Scientist: The target is shikimate kinase from Flaviflexus, possibly just one domain of it: MIILVGPPGTGVRELVTILESRGRTTVDSDRLAEEREGMPLSDLAISGGPTRYAEAERDAALAALDSGADIVVLGSGALGNAEGDDQGAAVRSRIDHAIAAGATKVFLTAAPKQLLDRSGLNVPRSVAIGSPRSMYLTQLKSRSPLYEADAAVVDTTDGDWEALADQIETL

The starting design is a 116-residue nanobody: QLQLVESGGGLVQAGGSLRLSCTASGSAIGMGWFRQGPGKEREFVAYINLYSGFTYYADSVKGRFTISRDNAKNTLYLQMNSLKSEDTAVYYCAANINAADIYLVWGKGTRVTVSS

Computed backbone of the complex, before any changes:
């Protein structure tokens, strides 16, 4: 089992499409959460609030890790928001057990500018305090230790998806 | 560069009606309203997904409040009917610009006071 973690904007969809074309089974925990809740995650996050969103994200991440798929993609907040965060503790524990059983954790990352561009967040700095760009970068900084822990790091900045898929399959 | 400007707040008698407006200067995936009453935390009121048109309401406002949009004017409305003193709050417009995570852009708020 290969477990993909990381921030939004890494191009994980493009990478997974290649891996699927090579015969790998895949599961995406954000897709599972949307199916279980019957709504887009962005709608859930706003209408249900942070507690309900975190519970739905956790439960879907645990289900994805137990799916038996070759590739498991976890939502960007599934590991929590900072080191020692209780919110992601159950998912981090399940990942630790999976690694002990032979799974590989992969942190997908890219240059911050590329992450912002792919997320549609690279807007002029004239927008004020609390801008989506600023919030994204703050969240990335606090979550990155959780992504990096016991992970192979794969940089997607250049977007060579075939070569990145080759790299993932040789881990 | 998304900016949100609220208007329509004011003083209204209990049982009365008020319509809030929010004009957006850019694109969003969804828009909504939150409120913060005296001594309370900011709470969800209503939201509309701008692609699907689905609307979401807090239980406390269902049947009394209606969220709607005018895409031609890029304007969000909140029609508030049967107002109660508990509806007294600063009302904030919010827009979601990222489908993958929650990155809300906030307006400065407009005050609604419901008098007995």

How does it sit, if we number each chain sequentially and use no antibody scheme?

Colleague: These structures and outcomes are all computed, so experiments might show something different. Binder F34, F44, Y47, N96, I102 and L104 gather around target I46, while binder N49 and Y56 hydrogen-bond to target D43. At a second patch, binder I97 rests on target P132, and binder Y103 lies against target L121, P132, M135 and Y136.

Scientist: Binder N98 grazes target S119 and L121, and binder L104 rests on target I46. Should N98L with L104Y be considered a gain-of-binding variant?

Colleague: No, it is predicted to lose a great deal of binding, and no reliable pose emerges. Tyrosine may crowd target I46, but either mutation could be responsible.

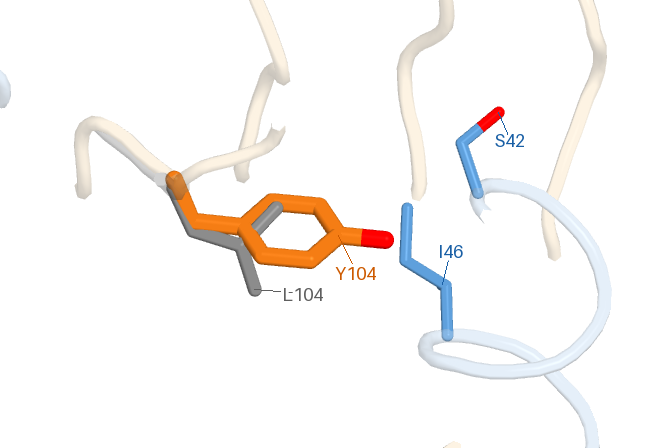
Binder L104Y is laid onto the earlier design's pose near target S42 and I46, with the old side chain gray, the new one orange and target residues blue. Dashes in these pictures mark polar contacts in a single prediction; the description keeps to bonds found in a majority of the models.

Scientist: Binder I97 sits against target P132. With I97W, does the binder become less sticky?

Colleague: Yes, it is expected to be far less sticky, and its placement is uncertain. The large indole ring may need more room than this spot offers.

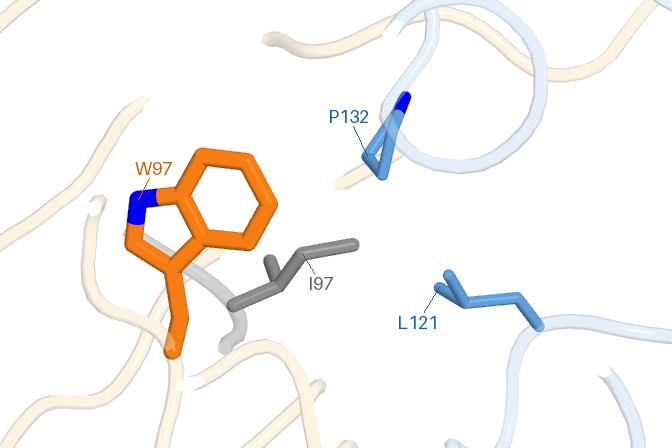
Binder I97W is shown with target L121 and P132.

Scientist: Does I97Y, at that same contact with target P132, improve binding, or is it a liability?

Colleague: It's a predicted liability, again without a dependable pose. The loss is milder than with the bigger tryptophan, which fits a limit on size.

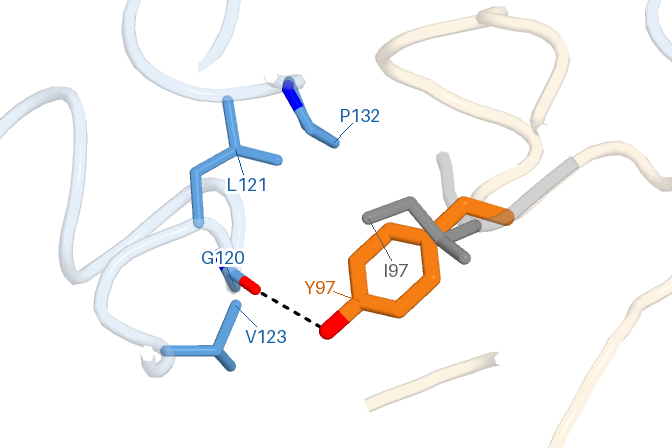
Binder I97Y is shown with target G120, L121, V123 and P132.

Scientist: Binder F54 has no lasting contact with the target. Is binding lower or higher after F54R?

Colleague: Higher, in the prediction, so this becomes the best design so far. The arginine hydrogen-bonds to the backbone of target G38. Its reach and hydrogen-bond donors probably let it use a carbonyl that phenylalanine cannot.

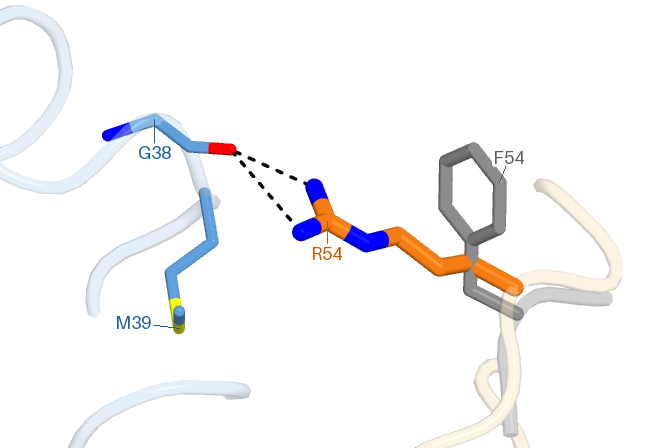
Binder F54R is shown with target G38 and M39.

Scientist: Binder I29 also lacks a steady partner on the target. Should adding I29H be considered a gain of binding?

Colleague: No, the computed effect is neutral, so it is set aside. Histidine finds no partner either, and binder Y103 loses touch with target M135 at no evident cost.

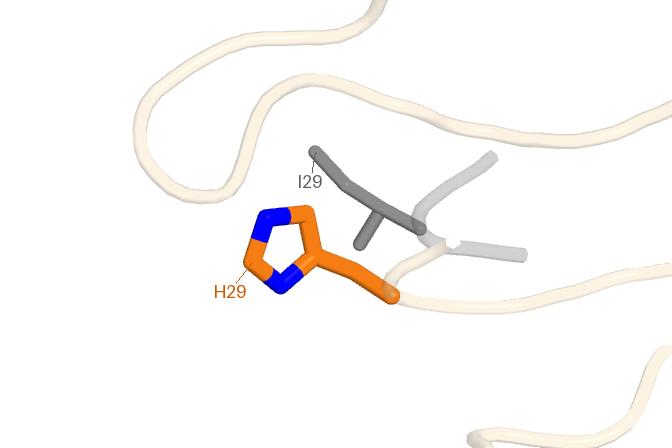
Binder I29H is shown with no target residue close enough to draw.

Scientist: Binder N49 touches target D43 and hydrogen-bonds to it. Does N49G make the binder less sticky?

Colleague: Yes, far less sticky as modelled, with no trustworthy pose. Glycine removes the amide that meets the aspartate and may also loosen the binder's backbone.

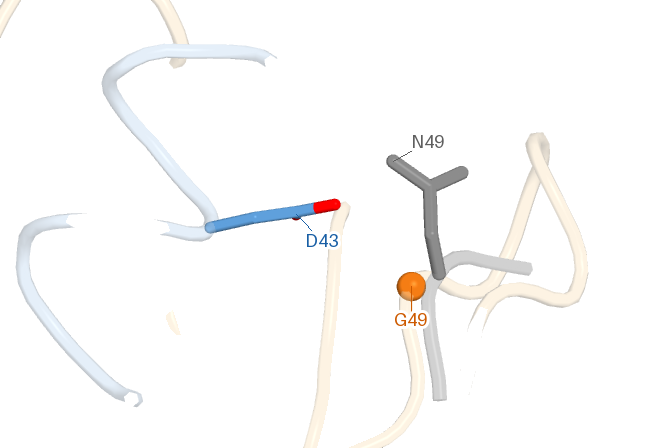
Binder N49G is shown with target D43.

Scientist: Binder Y56 lies against target M39, D43 and S47, hydrogen-bonding to the aspartate. Binder N98 now bonds to the backbone of target S119 and touches target L121. Does Y56P with N98D improve binding, or is it a liability?

Colleague: It's predicted to be a severe liability, and the binder cannot be placed reliably. Proline removes both ring and hydroxyl and could distort the strand, but this pair cannot separate that from the aspartate's added charge.

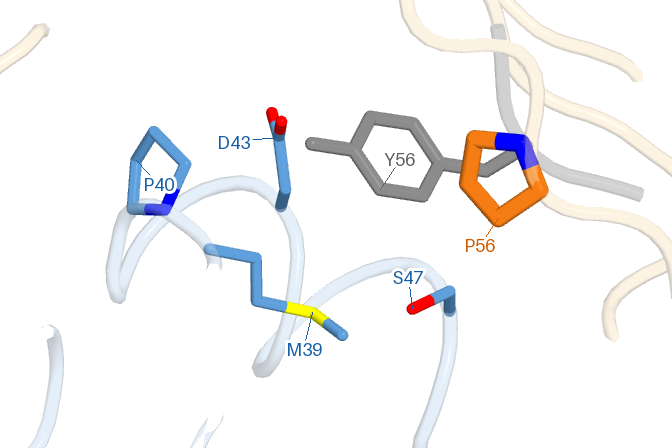
Binder Y56P is shown with target M39, P40, D43 and S47.

Scientist: Binder Y51 makes no consistent target contact. Is binding lower or higher after Y51K?

Colleague: Neither; predicted binding is essentially the same, and tyrosine stays. Lysine finds no steady partner. Elsewhere, binder I97 gains contact with target L121 and P132, and binder A100 with target P8, while binder N98 loses its bond to target S119.

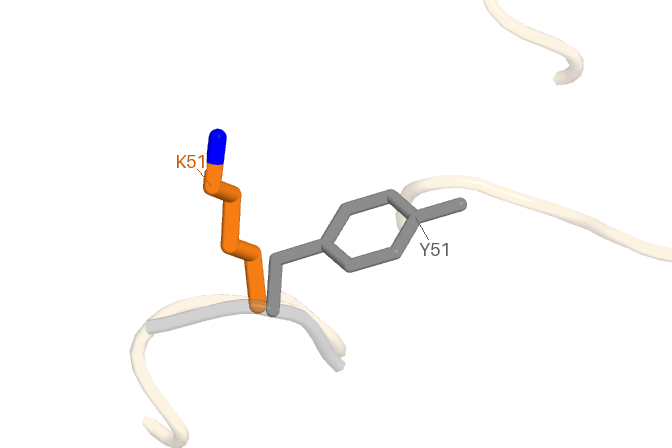
Binder Y51K is shown with no target residue near enough to draw.

Scientist: Binder D101 rests on target P8, while binder I29 has no regular contact. Should I29H with D101I be considered a gain-of-binding variant?

Colleague: Yes, the predicted gain is large, and both mutations join F54R in the best design so far. Binder I101 lies against target P132 and M135, while binder H29 remains unengaged. Binder Y103 trades target L121 and Y136 for S131, and binder A100 meets target S119. Since I29H alone is neutral, D101I probably supplies the gain by replacing a charge with a hydrocarbon beside a greasy patch.

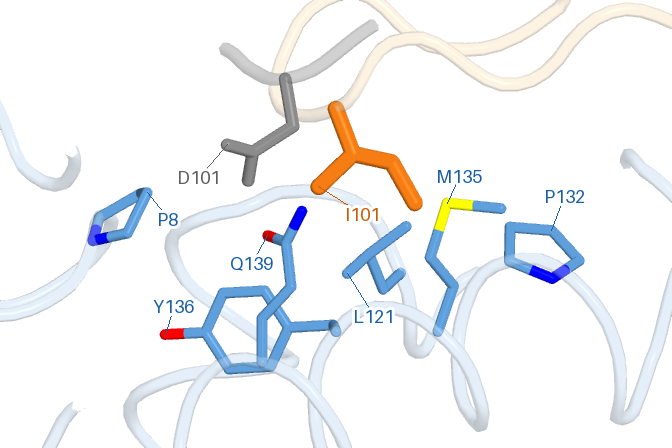
Binder D101I is shown with target P8, L121, P132, M135, Y136 and Q139.

Scientist: Binder N96 contacts target I46, and binder N98 contacts target L121. Does N96L with N98D improve binding, or is it a liability?

Colleague: Neither; it's computed as neutral and isn't kept. The leucine only brushes target S42 and I46, the aspartate grazes target L121, and binder A100 leaves target S119. Both mutations could be harmless, or their effects could cancel.

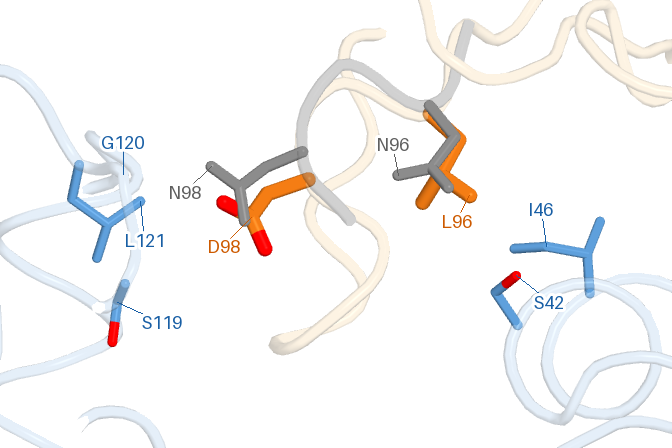
Binder N96L and N98D are shown with target S42, I46, S119, G120 and L121.

Scientist: Binder Y103 lies against target S131, P132 and M135 and hydrogen-bonds to the serine, while binder H29 has no stable contact. With H29N and Y103F, does the binder become less sticky?

Colleague: No, it is expected to be about equally sticky, and neither is carried forward. The asparagine stays unengaged. Phenylalanine keeps the same neighbours without the hydrogen bond, suggesting that the hydroxyl is dispensable.

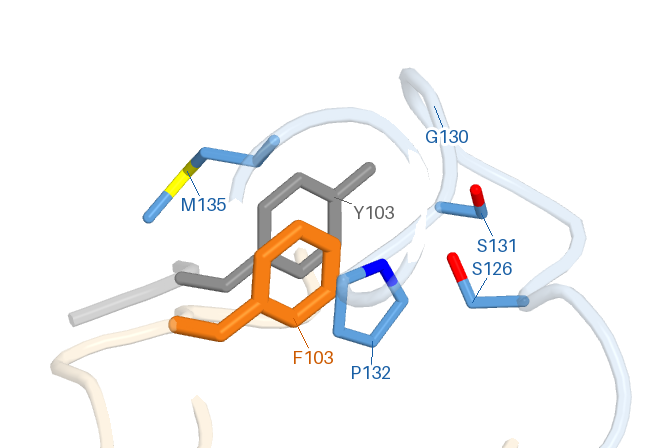
Binder Y103F is shown with target S126, G130, S131, P132 and M135.

Scientist: Is binding lower or higher after N96L alone, which replaces the asparagine against target I46?

Colleague: Higher, as modelled, so N96L enters the best design so far. The leucine merely skims target S42 and I46, so its own contacts hardly explain this. Binder N98 gains a hydrogen bond to the backbone of target G120, while binder A100 leaves target S119. The neutral pair now suggests that N98D cancels the benefit, perhaps because an aspartate side chain cannot donate such a bond.

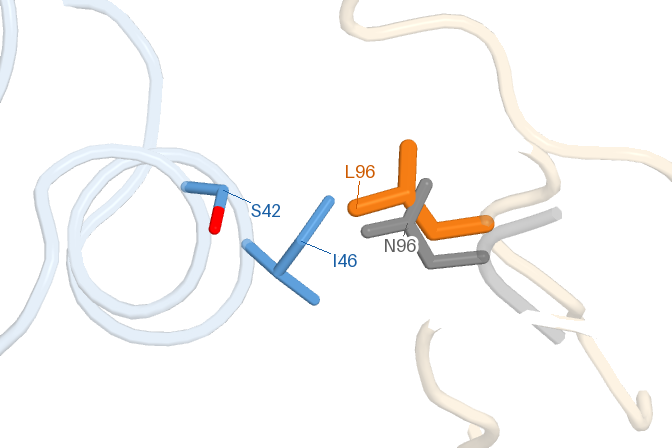
Binder N96L is shown with target S42 and I46.

Scientist: Binder I97 still rests on target P132. Should I97T be considered a gain-of-binding variant?

Colleague: No, its predicted effect is neutral, and isoleucine stays. Threonine only just reaches target P132. This position seems to tolerate a smaller side chain better than a bulky aromatic one.

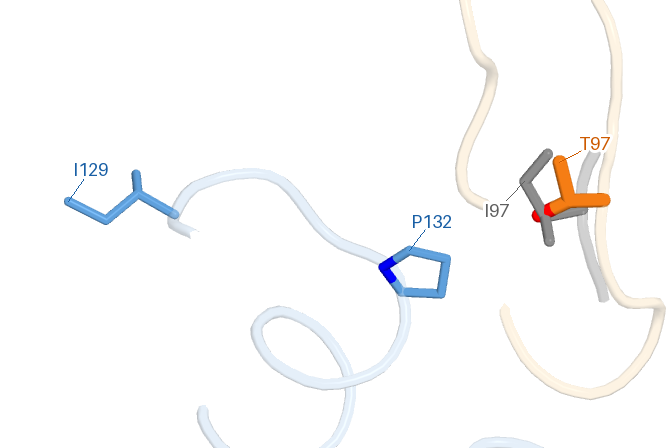
Binder I97T is shown with target I129 and P132.

Scientist: Binder Y103 covers target S131, P132 and M135. With Y103Q, does the binder become less sticky?

Colleague: Yes, less sticky in the prediction. Glutamine keeps only target M135, binder I101 loses target P132, and binder N98 loses its bond to target G120. With phenylalanine tolerated, the broad ring appears to be what matters.

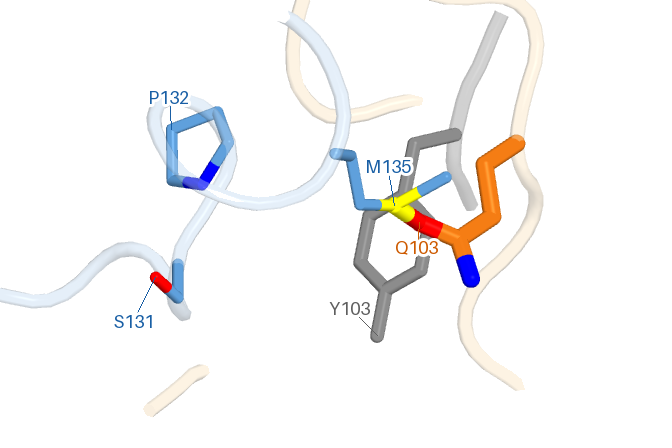
Binder Y103Q is shown with target S131, P132 and M135.

Scientist: Binder I102 sits against target S42 and A45. Does I102L improve binding, or is it a liability?

Colleague: Neither; it's modelled as neutral and isn't adopted. Leucine keeps those contacts and adds target Y53, while binder N98 loses its bond to target G120. The two similar side chains seem to serve equally well.

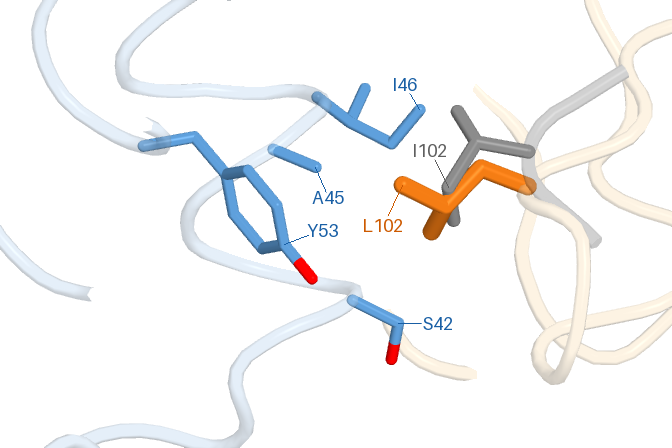
Binder I102L is shown with target S42, A45, I46 and Y53.

Scientist: Binder Y47 lies across target D43 and I46. Is binding lower or higher after Y47D?

Colleague: Predicted binding is far lower, with no convincing pose. The mutation probably strips cover from target I46 while bringing a negative charge near target D43.

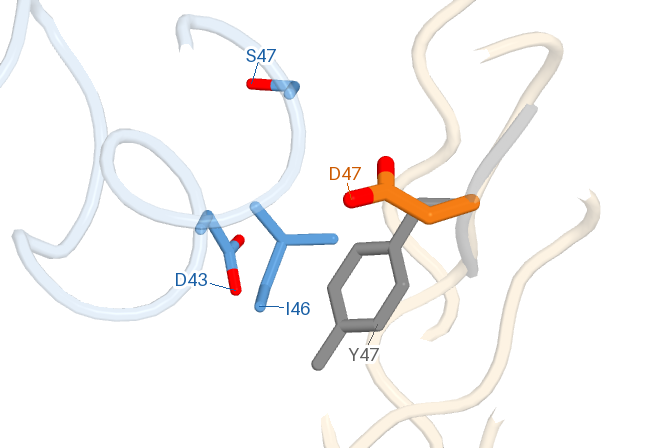
Binder Y47D is laid onto the earlier design's pose near target D43, I46 and S47.

Scientist: Should Y47P, replacing that same ring over target D43 and I46, be considered a gain-of-binding variant?

Colleague: No, the computed loss is large, and the pose shifts. Proline touches target I46 and S47. Binder L2 reaches target I129, and binder H29 and L96 engage target S42. However, binder F44, N49 and R54 lose contacts with target I46, D43 and G38, respectively. The new contacts apparently cannot make up for disturbing the central ones.

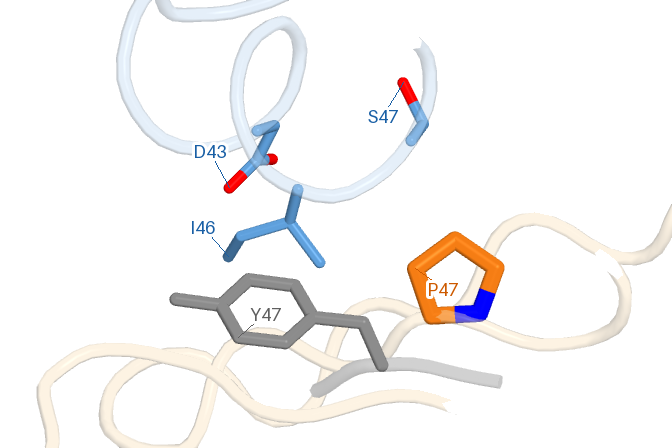
Binder Y47P is shown with target D43, I46 and S47.

Scientist: With Y47S at that contact with target D43 and I46, does the binder become less sticky?

Colleague: Yes, it is expected to be less sticky, though the loss is smaller than with aspartate or proline. Serine keeps target I46 but not D43. Binder H29 and L96 gain contacts around target S42, but binder R54 and N98 lose bonds to the target backbone, and binder I101 leaves target M135. All three replacements suggest that the ring matters, with charge or backbone strain perhaps adding to the harm.

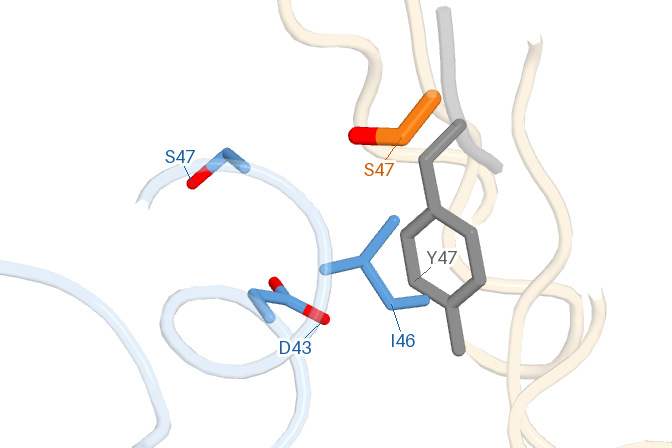
Binder Y47S is shown with target D43, I46 and S47.

Scientist: Which design ranks highest overall?

Colleague: The one carrying I29H, F54R, N96L and D101I, which has a confidently modelled interface and is predicted to bind far better than the start: QLQLVESGGGLVQAGGSLRLSCTASGSAHGMGWFRQGPGKEREFVAYINLYSGRTYYADSVKGRFTISRDNAKNTLYLQMNSLKSEDTAVYYCAALINAAIIYLVWGKGTRVTVSS

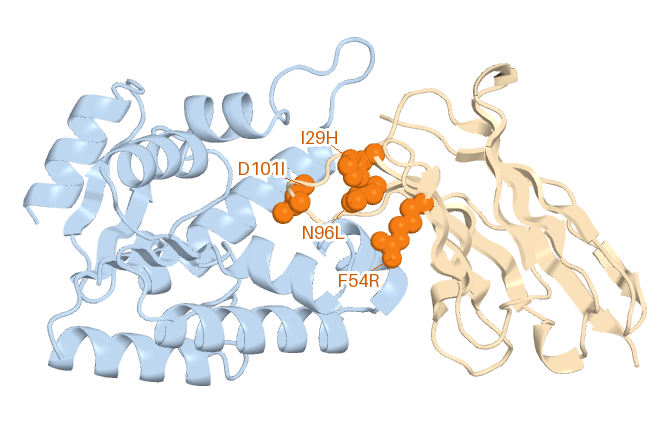
The whole final complex shows the target in pale blue and the binder in pale orange, with side chains that differ from the start as orange spheres.

Scientist: What does this target want from a binder?

Colleague: The predictions favor aromatic and aliphatic cover for target I46, supplied by binder F34, F44, Y47 and L104, with leucine nearby at binder position 96. Around that they favor hydrogen-bond donors: binder N49 and Y56 for target D43, binder R54 for the backbone of target G38, and binder N98 for the backbone of target S119 and G120.

At the patch around target P132 and M135, they favor a hydrophobic side chain at binder position 101 and an aromatic ring at 103. Binder positions 29 and 51 tolerate the replacements tried, and 102 accepts isoleucine or leucine. In the binder, they argue against bulky aromatics at 97, glycine at 49, losing the ring at 47 or 103, and probably aspartate at 98 or 101.